# A helical minibinder against a PspA/IM30 family protein

Target, a PspA/IM30 family protein from Planctomycetaceae: MSYFTRLTDIVTCNLSDLLDGESDPQVAITQIIVEIERGVASAERSMTTASSTRERLRRELDEHRERIDHWNDQARNWLKTGDERQARLSLICKSEVEDLVAGLTQQLDAAIATCDHMSTTFRALQARLAEAGRRKQGLAQGATLAESETVVPREPESVDSARAERIEDELSRLRAELEGEAD

Starting binder: SEEKRRAIRQVRRQIRFAKQQLASYRRQRRAADGSSGEEIARLDRAIEQTKGLIAFLGFHLRILQLQPD

The site lay across three helical stretches of the target: Y3 to T12, S42 to L57, and Q106 to L125. It mixed alanines, serines and threonines with larger nonpolar and charged side chains. The binder had 69 residues and two helices, and at first could not be placed reliably on the target. All structures and effects on binding were computed rather than measured.

## Along the two binder helices

The first design, A7I in binder helix 1, was predicted to be neutral. The isoleucine rested against target H117, but its extra nonpolar surface brought no evident advantage, and A7 stayed.

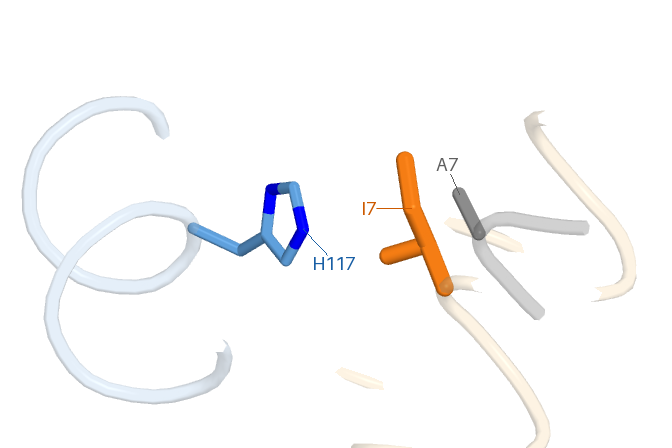
A7I beside target H117, with the old side chain gray, the new one orange and target residues blue. These views use one predicted model apiece and draw its polar contacts as dashes; the discussion ignores those that don't recur across predictions.

With L53W in helix 2, computed binding went down. Neither version had a dependable pose, so contacts could not explain the loss. The bulky indole may have been hard to accommodate, and leucine was retained.

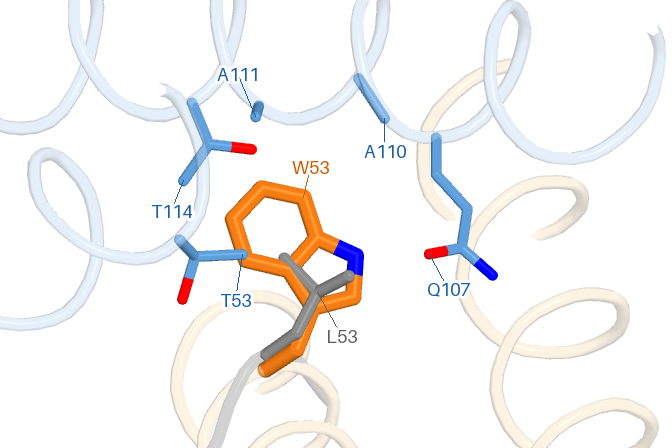
L53W near target T53, Q107, A110, A111 and T114, with the old binder superposed on the new pose.

I63L, further along helix 2, gave a better predicted binder and became the working design. The complex now had a defined arrangement, with binder L63 against target T8. Leucine branches further from the backbone than isoleucine and is more at home in a helix, and either property could have helped.

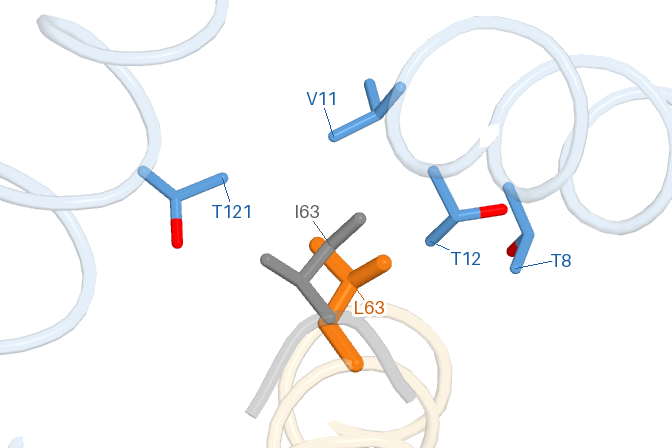
I63L with target T8, V11, T12 and T121.

## Helix 2 against the target

Predicted affinity increased sharply with H60V, which was carried forward. Binder H60 had leaned on target H117 and hydrogen-bonded to T121, whereas valine simply packed against T121. The pose shifted too: binder Q14 came onto target A110 and A111, while binder F17 left A110. A compact nonpolar side chain probably let the helices seat better, which would have outweighed the lost hydrogen bond.

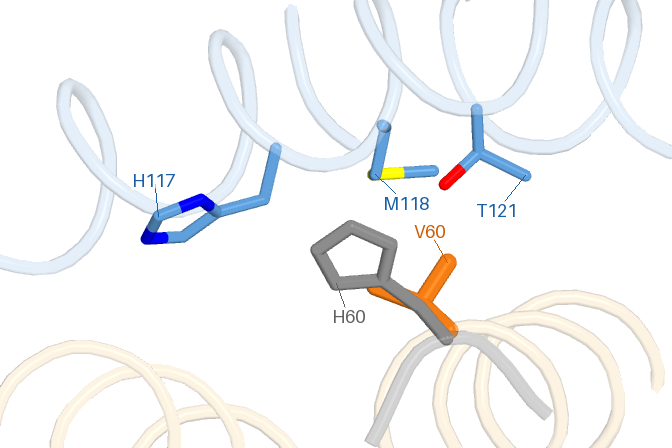
H60V with target H117, M118 and T121.

The calculation was indifferent to G52Q. Binder G52 had only grazed target S46, and glutamine reached out to hydrogen-bond with target R45. That bond may have repaid no more than the cost of ordering a flexible side chain, and the working design kept glycine.

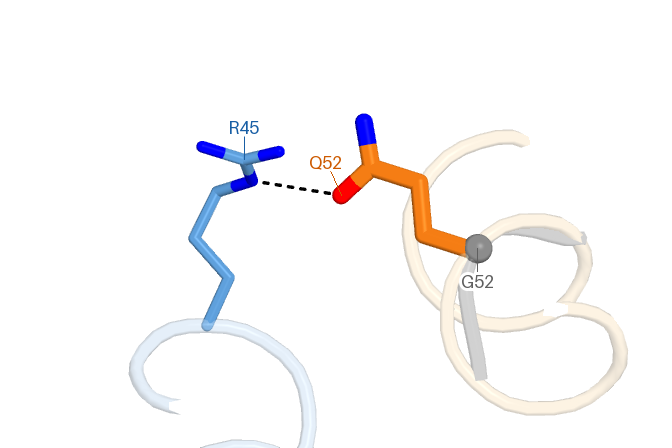
G52Q beside target R45.

F59V was predicted to be strongly deleterious. The ring of binder F59 had touched target F4, L7, T8, T121 and L125, bridging two helical stretches. With valine no reliable pose remained, perhaps because it was too short to reach into this largely nonpolar patch.

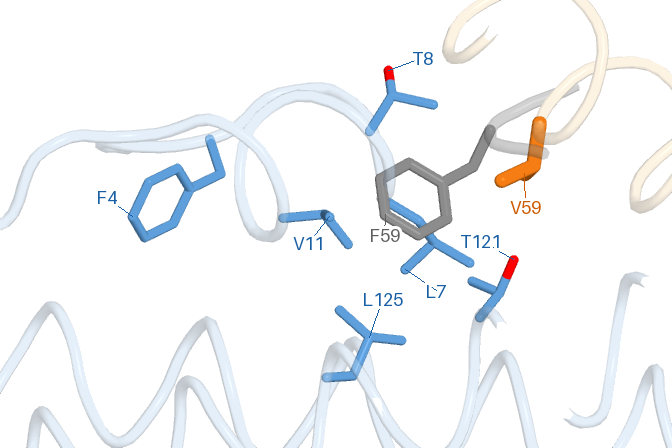
F59V among target F4, L7, T8, V11, T121 and L125.

Computed binding also fell steeply with R62T. Binder R62 had lain against target T8, and the threonine variant could not be placed with confidence. That contact alone hardly explained so large an effect, though a short, β-branched residue might also have weakened the helix.

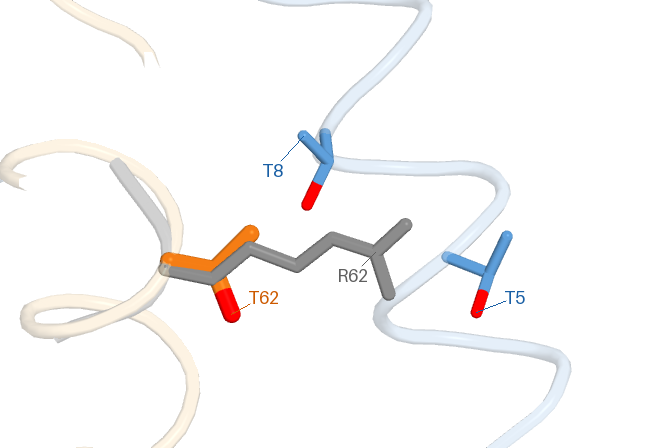
R62T near target T5 and T8, with the variant superposed on the earlier pose.

## Around target H117, M118 and T121

Q10S, in helix 1, made a poorer predicted binder. Binder Q10 had packed against target A113 and hydrogen-bonded to H117. Serine bonded instead to target T114 and the backbone of A110, which apparently did not make up for the larger amide side chain.

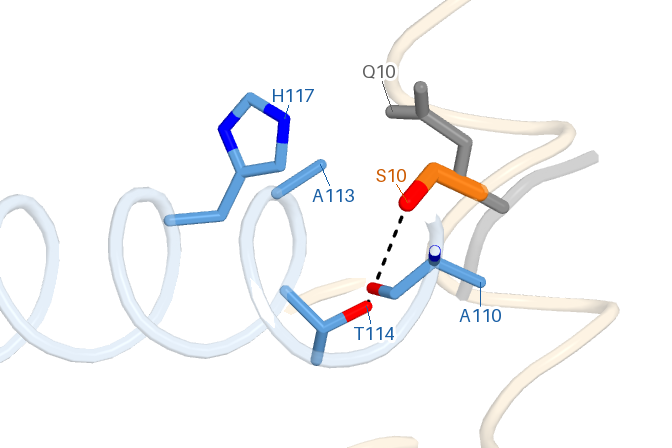
Q10S with target A110, A113, T114 and H117.

The calculation heavily disfavored F56H. Binder F56 had contacted all three stretches of the target site, through F4, A43, S46, M118 and T121, and the histidine variant had no trustworthy pose. A smaller, polar ring was probably a poor substitute where so much of the surrounding surface was nonpolar.

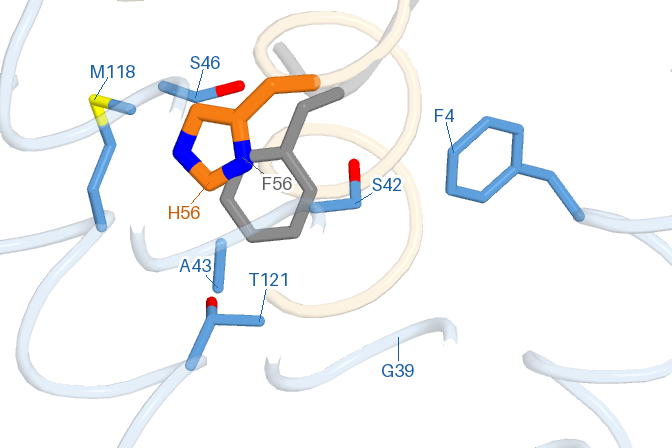
F56H among target F4, G39, S42, A43, S46, M118 and T121, with the variant superposed on the earlier pose.

The next design combined V60N with L66T, and predicted affinity decreased greatly. Binder N60 hydrogen-bonded to target T121 where valine had packed, while position 66 went from brushing target T8 and T12 to brushing only T12. Binder Q14 traded its contact with target A111 for a hydrogen bond to T114, and binder Q10 and L53 lost their interactions with target H117 and S46, respectively. As with histidine, a polar residue at 60 accompanied the poorer result, but the two changes were not separated.

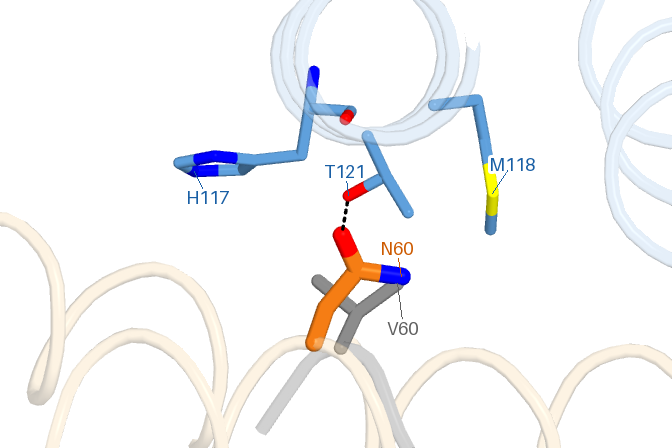
V60N with target H117, M118 and T121.

## The polar flanks

G52E was predicted to be beneficial and joined the working design. Where glycine had offered almost nothing, binder E52 packed against target S42 and R45, hydrogen-bonded to S42 and formed a salt bridge with R45. Since the similarly sized glutamine had been neutral, the negative charge likely mattered.

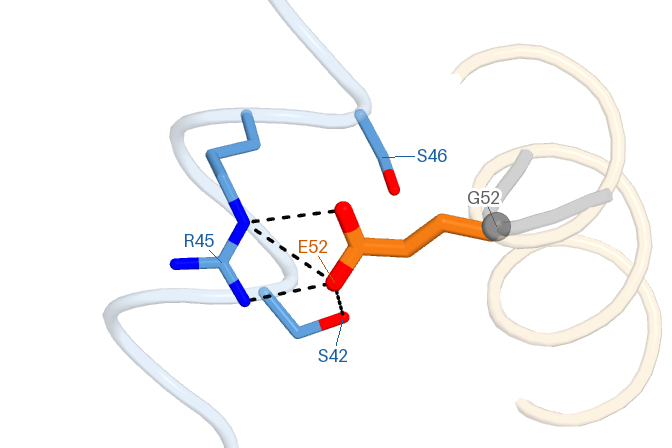
G52E with target S42, R45 and S46.

Q10N left computed binding about where it was, and Q10 stayed. Asparagine packed against target A110 instead of A113 and preserved a backbone hydrogen bond with T114. The bond to target H117 disappeared, as did binder V11's contact with that histidine. This suggested that the H117 bond was dispensable, and that its loss alone did not account for serine's result.

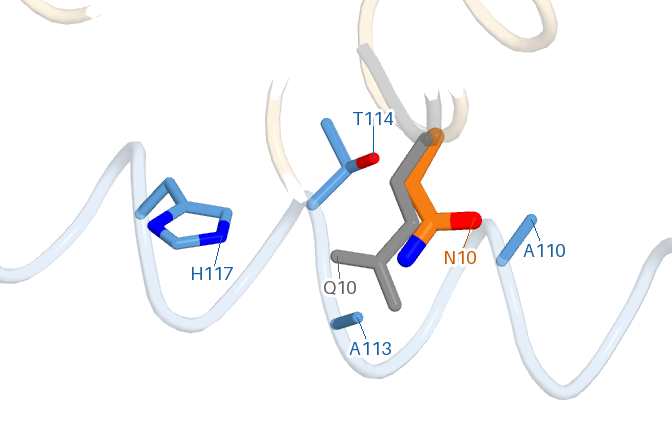
Q10N with target A110, A113, T114 and H117.

Next door, V11Q was disfavored by the calculation. Binder V11 had rested on target H117, whereas glutamine hydrogen-bonded to T114. Binder Q10 also lost its bond to H117, and binder F59 came away from target L125. A new polar contact again seemed a poor exchange for nonpolar packing.

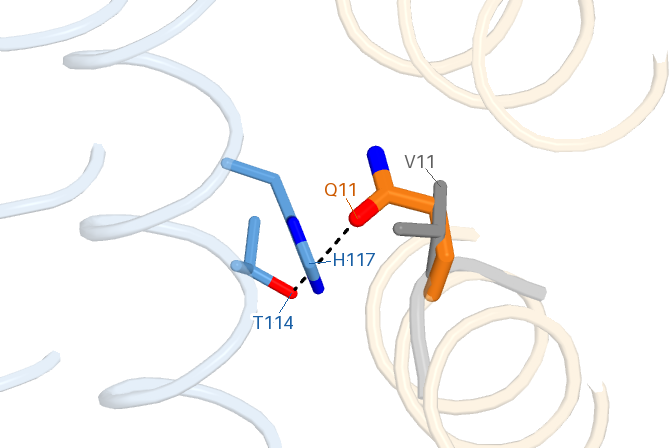
V11Q with target T114 and H117.

## The target's arginines and the F4 patch

Together, Q21D and F59I increased predicted affinity, and both were kept. Binder Q21 had scarcely reached target R56, but aspartate formed a salt bridge with it. At the other end of the interface, binder I59 retained only target F4 and L7 from the phenylalanine's partners. Binder R13 and Q14 gained contacts with target Q107, and binder F17 with target L57, while binder Q10 lost its bond to target H117 and binder F56 left target F4.

Isoleucine, one carbon larger than valine, may have preserved enough packing while the salt bridge secured helix 1. Neither change was tried alone, so neither could be given the credit.

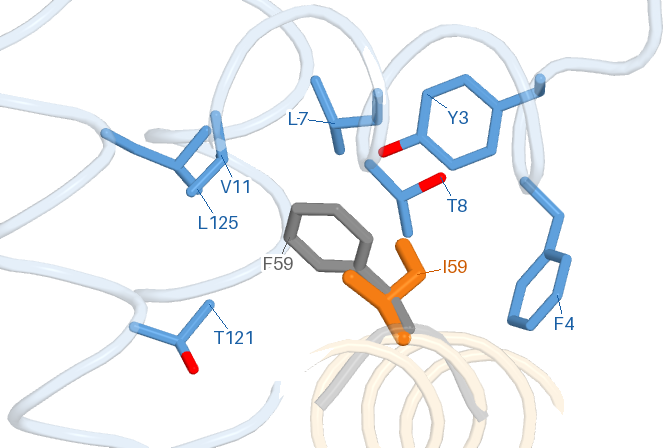
F59I among target Y3, F4, L7, T8, V11, T121 and L125.

E52D produced a much poorer predicted binder, and glutamate stayed. Aspartate kept the salt bridge to target R45 and made a backbone hydrogen bond with S46, but lost the bond to S42 and the packing against S42 and R45. On helix 1, binder Q10 left target A113, and binder R13 left target Q107 and A110. Charge alone was apparently insufficient, and the shorter side chain may have pulled the binder out of position to reach the arginine.

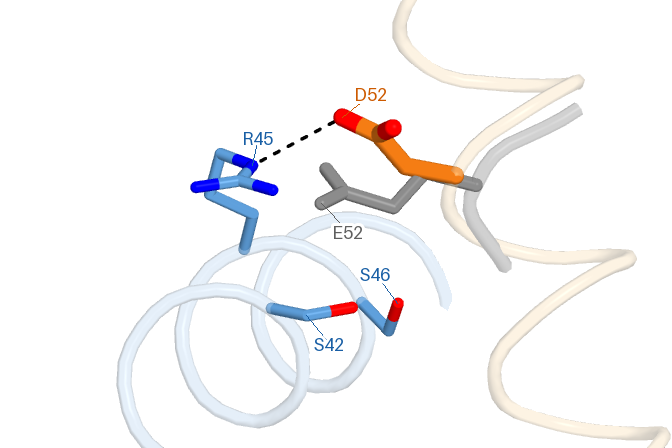
E52D with target S42, R45 and S46.

## The whole interface

The best design carried Q21D, G52E, F59I, H60V and I63L. It was a far better predicted binder than the start, with a confidently modelled interface.

Final binder: SEEKRRAIRQVRRQIRFAKQDLASYRRQRRAADGSSGEEIARLDRAIEQTKELIAFLGIVLRLLQLQPD

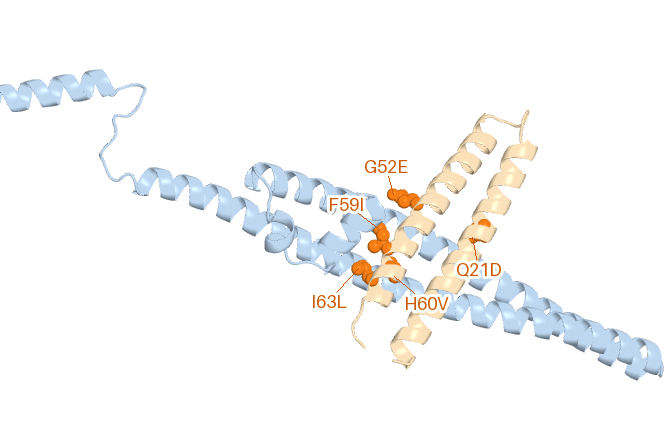
The final complex, with the target pale blue, the binder pale orange and side chains that differ from the start as orange spheres.

The predictions favored a nonpolar face on binder helix 2, with phenylalanine at 56 between target A43, S46, M118 and T121, and a compact valine at 60 against target H117, M118 and T121. Leucines suited binder positions 53 and 63, and arginine suited 62. Position 59 called for a sizeable hydrophobe against target F4 and L7, either phenylalanine or, alongside D21, isoleucine.

Around this core, the calculation favored glutamate at binder 52, with the charge and length to engage target R45 and S42. Aspartate at 21, facing target R56, was favored as a pair with I59. Elsewhere on helix 1, it preferred an amide at 10 and valine at 11. The changes to avoid, on these predictions, were tryptophan at 53, polar replacements at 11, 56 and 60, and shortening to serine at 10, aspartate at 52, valine at 59 or threonine at 62.